Substitutions in a minibinder against a MazG-like nucleotide pyrophosphohydrolase

The target was a MazG-like nucleotide pyrophosphohydrolase from unclassified Caudoviricetes, possibly a single domain of it.

Target sequence: MSAYDRLRERLESTRGGFLTDLEVSVSDLEELLDEVGSGYEYAVQMADKWSGKAQDLSVVDWMSEEEARKELAYCLKNNKLRMEMGRKLFNTFALVRRRKAGEIEVVDTARQLP

Starting binder: SDLEEIVGMKMGLVALAKIAKEHPEKKDETMSQLNYLDFEASKAQARSGVSDEDIEKLLDKALKEAFKNA

Structure prediction before any mutation:
């Protein structure tokens, strides 16, 4: 049983009550927030100062947050090395995210026997 | 190898920088190409974990051989 299911059941058990607040466990909230957060995918978007254009989001590499933050760190490290060598920065970077496409779920079956 | 691929990309950066200097009429386009190649090299470094030290050593060797043969 997921944290979502536990919270939903607890909310349902108070339906029709006068309470405006519900006491819930910290661990259930943490689990739900992690589940919601896992519904995102991340990318590093480069903005090219020479063209004045940012990379099109349709062609970026979408990945986990950990992987994207690692790529961002390498991009920023390379820019820092250029600045220490007295060179100008030619690009900027943004960490972007989007909701993953949902899994397809069969809600109901309309079966037609041969 | 990942190391050789990354070094190859960085040698490409050197070549693009030379082209930008020699062809100022195409400097903006060439520098944009350089930015995208540098971005690809940074991503390859992140995915492979190859050290900056190993890259620098092989890149210095490869550049010296390229200029020696020019």
């Amino acid at each position: 049983m997921s944290a979502y299911d536990r919270l939903r059941e607890r909310l349902e058990s108070t339906r029709g009550g006068f309470l405006t607040d519900l006491e819930v466990s910290v661990s259930d909230l943490e689990e739900l927030l992690d589940e919601v957060g896992s519904g995102y995918e991340y990318a590093v978007q480069m903005a090219d100062k020479w063209s004045g254009k940012a990379q099109d989001l349709s062609v970026v590499d979408w990945m986990s947050e950990e992987e994207a933050r690692k790529e961002l760190a390498y991009c920023l490290k390379n820019n820092k090395l250029r600045m220490e060598m007295g060179r100008k920065l030619f690009n900027t970077f943004a960490l972007v995210r989007r909701r993953k496409a949902g899994e397809i779920e069969v809600v109901d079956t309309a079966r037609q026997l041969p | 190898s990942d190391l050789e691929e990354i070094v190859g990309m960085k040698m490409g950066l050197v070549a693009l920088a030379k082209i930008a200097k020699e062809h100022p009429e195409k400097k903006d386009e060439t520098m944009s190409q350089l930015n995208y190649l540098d971005f690809e090299a940074s991503k390859a470094q992140a995915r492979s974990g190859v050290s900056d030290e190993d890259i620098e050593k092989l890149l210095d060797k490869a550049l010296k051989e390229a200029f020696k043969n020019a």

All structures and effects on binding were computed from predicted models of the complex, and none was measured.

Round 1. Carrying A46I, the binder was probably much weaker than the starting design, the first template. A46, in binder helix 2, had nestled against target K70, E71 and Y74, with a backbone hydrogen bond to K70. The variant could not be placed reliably, suggesting that this close approach left no room for a branched side chain.

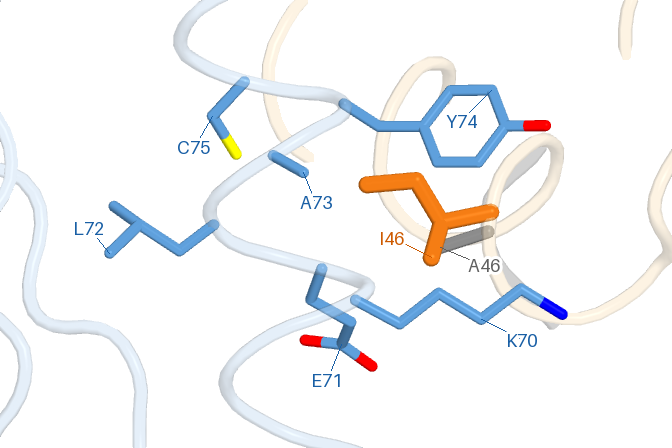
A46I overlaid on the template's pose near target K70, E71 and Y74, with the old side chain gray, the new one orange and target residues blue. The close-ups each come from a single predicted structure, whose polar contacts are dashed; the description keeps to bonds found in a majority of the models.

Round 2. With D52Y applied, predicted binding went down sharply. D52, in binder helix 3, had formed a salt bridge with target K77. Tyrosine is bulkier and cannot supply that charge, and the binder's position became uncertain.

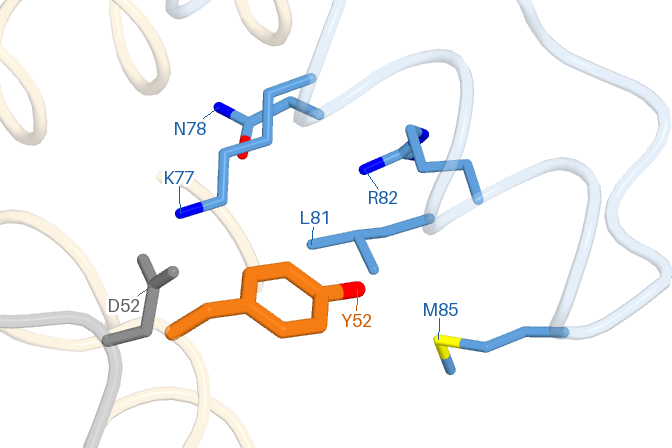
D52Y with target K77, N78, L81, R82 and M85.

Round 3. The binder with K27E was a weaker predicted hit than the template. K27, in helix 2, had rested against W50 in a target loop, and the variant had no dependable pose. Lysine's long, positively tipped chain may suit an aromatic ring better than a shorter, negative glutamate does.

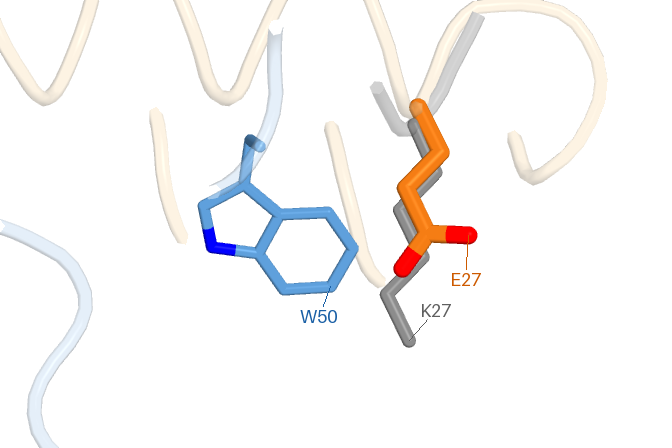
K27E overlaid on the template's pose beside target W50.

Round 4. With D52S, modelled binding suffered badly. Serine removed the charge that had paired with target K77, and no reliable placement emerged. A small and a large neutral residue had now fared alike here, pointing to the lost salt bridge more than to size.

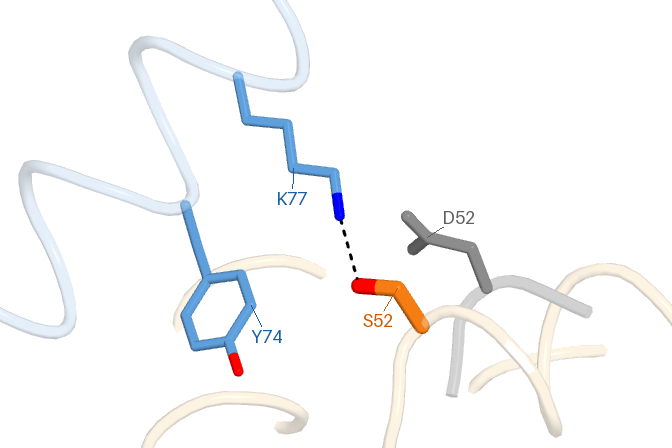
D52S with target Y74 and K77.

Round 5. D28I with R47N was flagged as a large drop in predicted affinity. In binder helix 2, D28 had touched target W50, while R47 had formed salt bridges with target D61 and E71. The variant's pose was unresolved. A short, neutral asparagine plausibly could not serve those acids, though its effect was inseparable from that of D28I.

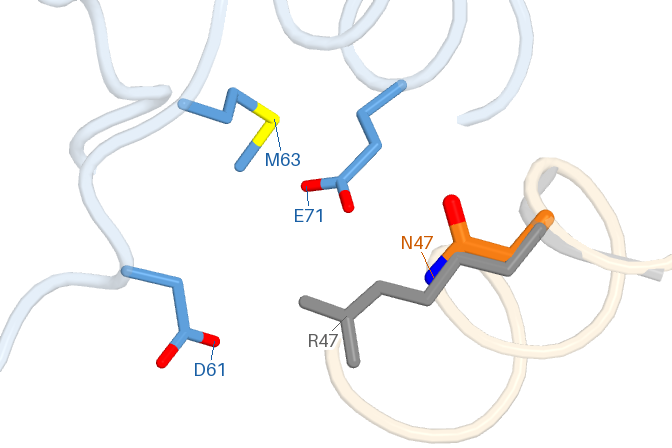
R47N overlaid on the template's pose near target D61, M63 and E71.

Round 6. The combination of F39M, S42W and K43H seemed to hurt predicted binding greatly. Along binder helix 2, F39 had filled a hydrophobic patch of target V44, M46, C75 and F93. S42 had fitted against target Y74 and C75 and hydrogen-bonded to N78, while K43 had paired with target D61 and touched E71. No convincing pose remained. Losing the phenyl ring, crowding the serine site or weakening the positive charge could each have contributed.

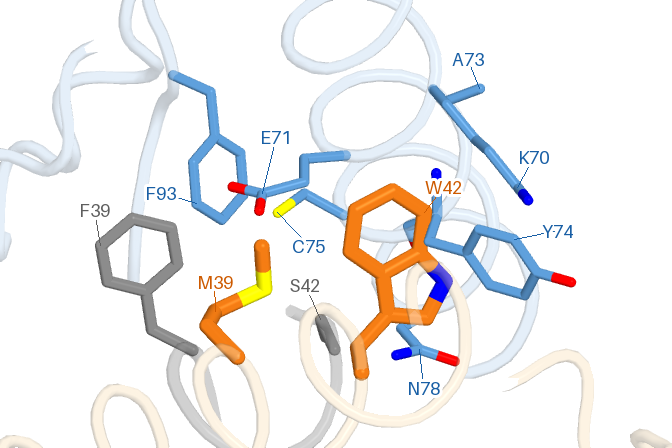
F39M and S42W overlaid on the template's pose near target Y74, C75, N78 and F93.

Round 7. Carrying N35D, the binder was probably far weaker than the template. N35, midway along helix 2, had hydrogen-bonded to target D48 and the backbone of target F90. The variant was not placed with confidence. Aspartate keeps the shape but replaces a hydrogen-bond donor with a negative charge, likely a poor match for D48.

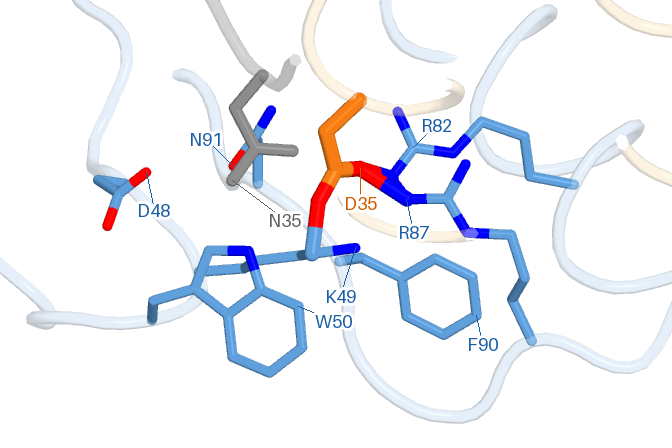
N35D with target D48, R82, F90 and N91.

Round 8. When K27L and S42M were applied, computed binding fell steeply. Both helix 2 positions became hydrophobic, and no trustworthy pose was found. Leucine shortened the side chain that had reached target W50, while methionine replaced the small hydroxyl bonded to target N78. Crowding at position 42 would also fit round 6, but neither round isolated it.

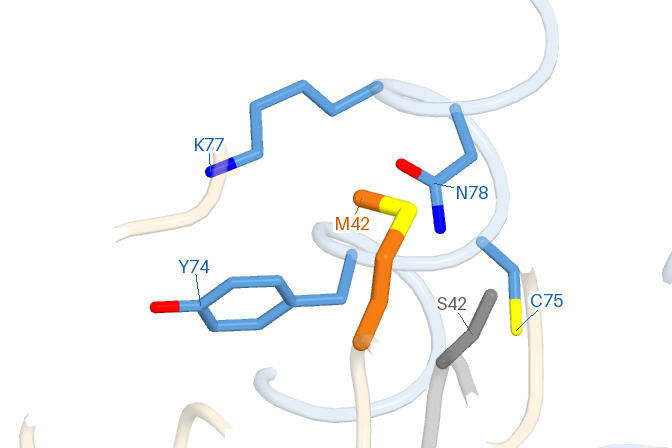
S42M overlaid on the template's pose near target Y74, C75, K77 and N78.

Round 9. The binder with N35D, D38Q and K43W was a much weaker predicted hit. These helix 2 substitutions removed the charges that had paired binder D38 with target R82 and binder K43 with target D61, and the pose became uncertain. N35D had been costly alone, so little could be inferred about the other two.

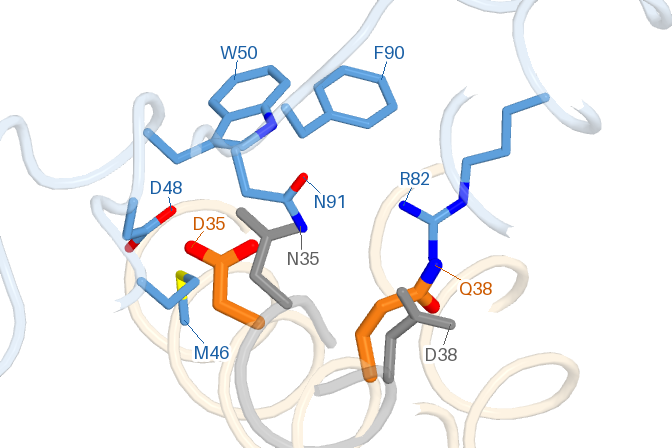
N35D and D38Q overlaid on the template's pose near target D48, R82, F90 and N91.

Round 10. With D38S, predicted binding improved greatly, and this variant became the template. The helix 2 salt bridge to target R82 gave way to simple contact with serine. Binder N35 exchanged its hydrogen bond to the target F90 backbone for bonds to target N91 and the L89 backbone, and binder F39 gained contact with target Q55. The smaller residue may have let the helix settle more favorably, outweighing the lost charge pair.

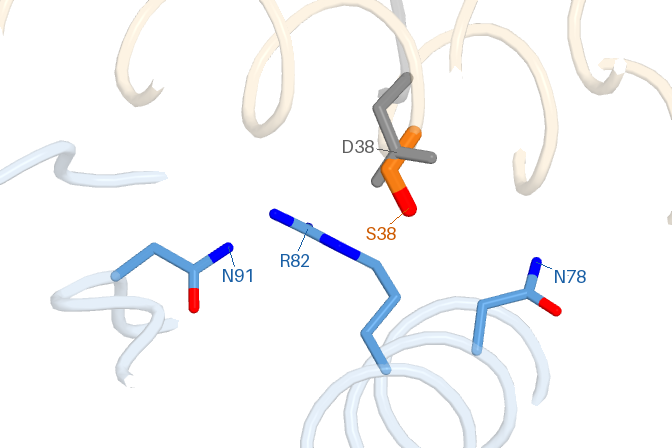
D38S with target N78, R82 and N91.

Round 11. Q33A with L34D was flagged as a rise in predicted affinity, and both were carried forward. In helix 2, position 33 made no consistent target contact before or after. L34 had only grazed target R82, whereas D34 formed salt bridges with R82 and R87. Binder V14 now touched target M85, and binder A17 and T30 engaged target R87, although N35 lost its bond to the target L89 backbone. An acid between two arginines was the likelier explanation, but it was not tested alone.

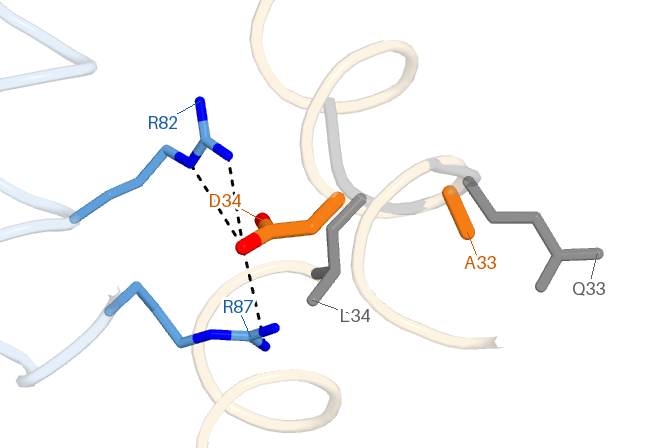
L34D and Q33A with target R82 and R87.

Round 12. Together, A17F, D28R and Y36L seemed to help predicted binding, and all three entered the template. F17, in helix 1, offered a broader surface to target R87 than alanine had. In helix 2, R28 lay against target W50, as D28 had, and hydrogen-bonded to its backbone. L36 only brushed target M46, where tyrosine had contacted M46 and D48.

Binder L13 and M31 gained contacts with target R87, and binder K27 with W50, while binder V14, T30 and D52 lost links to target M85, R87 and Y74, respectively. Arginine pairs well with aromatic rings, which might have helped at both 17 and 28, but no single substitution could be credited.

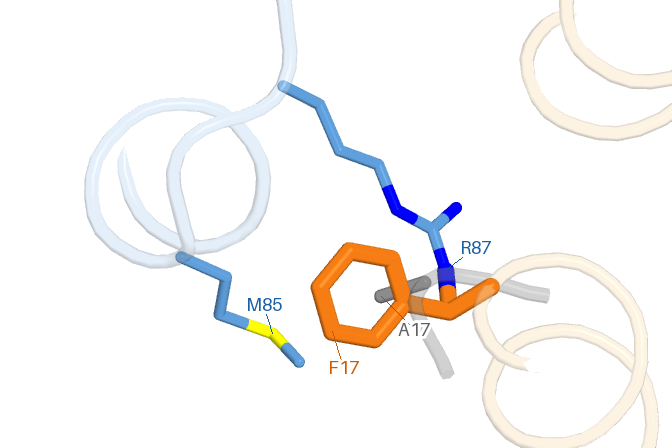
A17F with target M85 and R87.

Round 13. Carrying F17Y, R28S and V50K, the binder was probably much weaker than the template. Y17 still touched target R87, and S28 still touched target W50 but lacked arginine's bond to its backbone. Binder loop position 50 only skimmed target Y74 with either residue. Binder L13 lost its backbone hydrogen bond to R87, and binder N35 its bonds to target L89 and N91. These losses may have mattered, but could not be traced to one substitution.

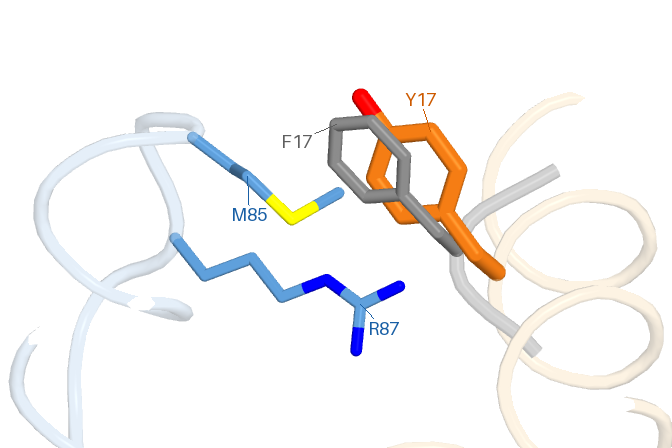
F17Y with target M85 and R87.

Round 14. With L13P, K27L and S32E applied, predicted binding dropped a long way. P13 touched target R87 without leucine's backbone hydrogen bond, and proline may also have distorted helix 1. In helix 2, L27 lost target W50, and E32 put a negative charge beside target D48, where serine had hydrogen-bonded. Binder F17 and M31 lost R87, and binder K10 lost target N78. New contacts from binder M31 and N35 to target F90, and from binder K43 to target D61, apparently did not compensate.

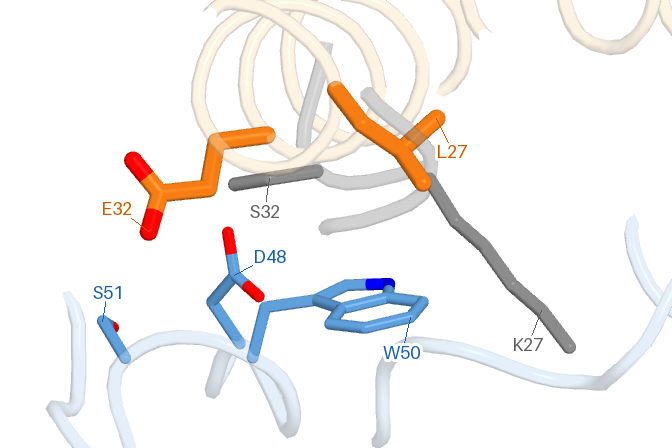
S32E and K27L with target D48, W50 and S51.

Round 15. The binder with K43R was a far weaker predicted hit than the template. In helix 2, K43 had simply leaned on target E71, whereas R43 added salt bridges to D61 and E71. However, binder N35 lost its bonds to target L89 and N91, and binder A46 lost contact with target Y74. The new charge pairs may have pulled the helix out of its better seating.

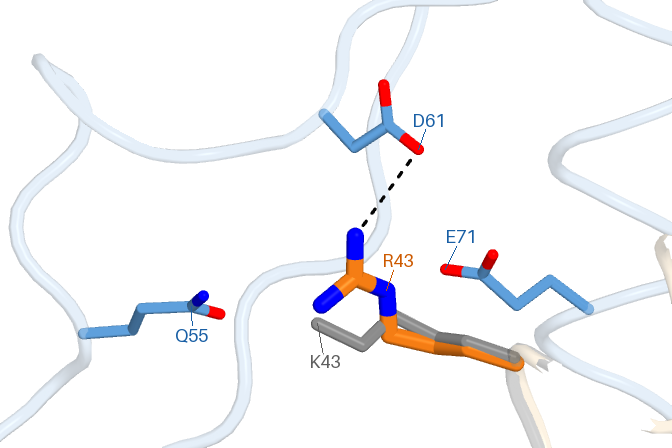
K43R with target Q55, D61 and E71.

Round 16. With F17I, F39L and K43L, modelled binding suffered heavily. The substitutions removed the binder's rings from target R87 and from the patch around target M46 and F93, and its positive charge from beside target E71. The variant had no reliable pose. Smaller aliphatic residues may have covered the ring sites poorly, though the individual effects were unknown.

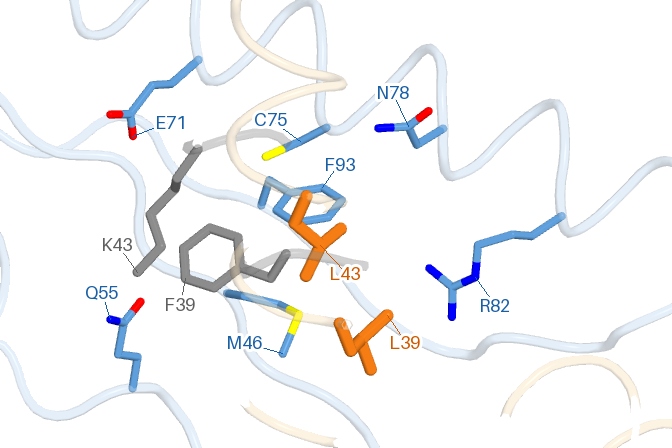
F39L and K43L overlaid on the template's pose near target M46, Q55, E71, C75 and F93.

Round 17. K10E with S32Q was flagged as a steep fall in predicted affinity. K10, in binder helix 1, had hydrogen-bonded to target N78, and S32, in helix 2, to target D48. The variant's placement was uncertain. Glutamate cannot donate lysine's hydrogen bond, and glutamine may have been too long for the serine site, but neither was tried alone.

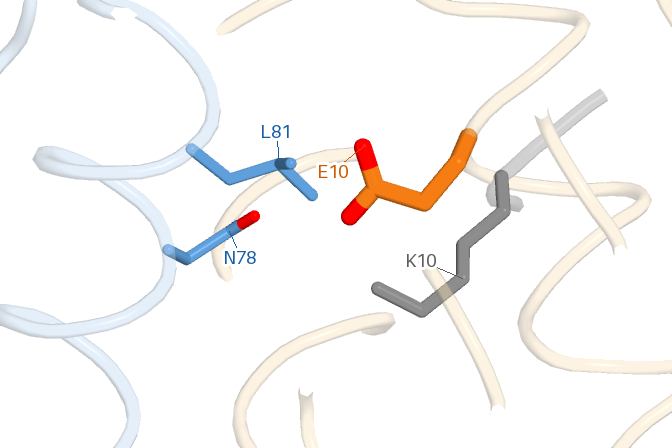
K10E with target N78 and L81.

Round 18. The pairing of N35H and D52Y seemed to hurt predicted binding severely. Binder N35 had touched target M46 and hydrogen-bonded to target R82, N91 and the L89 backbone, while binder D52 had paired with target K77. No dependable pose was obtained. Histidine might not have fitted that network, but D52Y alone had already caused a large drop.

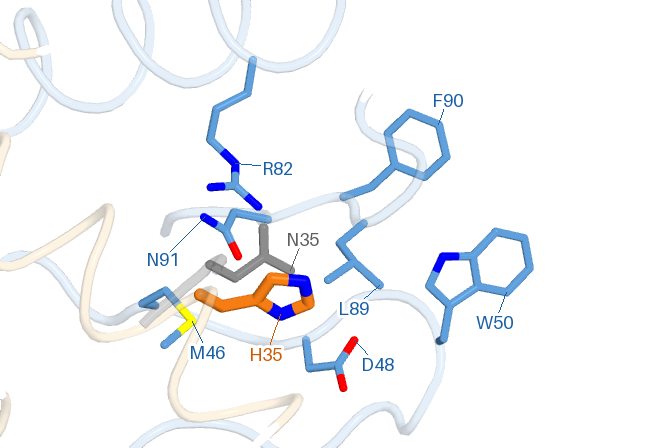
N35H with target M46, R82, L89 and N91.

The best design overall came from round 12 and carried A17F, D28R, Q33A, L34D, Y36L and D38S. It had a confidently modelled interface and was predicted to bind far better than the starting design.

Final binder: SDLEEIVGMKMGLVALFKIAKEHPEKKRETMSADNLLSFEASKAQARSGVSDEDIEKLLDKALKEAFKNA

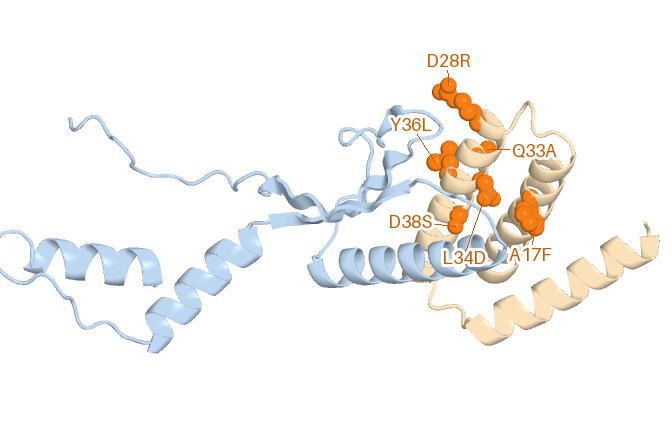
The final complex, with the target pale blue, the binder pale orange and side chains that differ from the start as orange spheres.

The predictions favored an interface carried by binder helix 2. Single substitutions supported asparagine at 35 for the hydrogen bonds around target N91, serine over aspartate at 38 beside target R82, and a small alanine at 46 against target K70, E71 and Y74. They also favored lysine over glutamate at 27 beside target W50, lysine over arginine at 43, and an acid at 52 in helix 3 for target K77.

Evidence from combined substitutions was less certain. It favored phenylalanine at 39 in the target's hydrophobic patch, serines at 32 and 42 for target D48 and N78, and aspartate at 34 between target R82 and R87. It also favored arginine at 28 for target W50 and at 47 for target D61 and E71, with helix 1 offering K10 to target N78, and L13 and F17 to target R87.

The predictions disfavored bulk at the close-fitting positions 42 and 46, acids facing target D48, and neutral residues at 52. A salt bridge was not a predicted gain in itself: the best design gave one up at 38 and did without those offered at 43, and in both cases the preferred residue went with N35 bonding to target L89 and N91.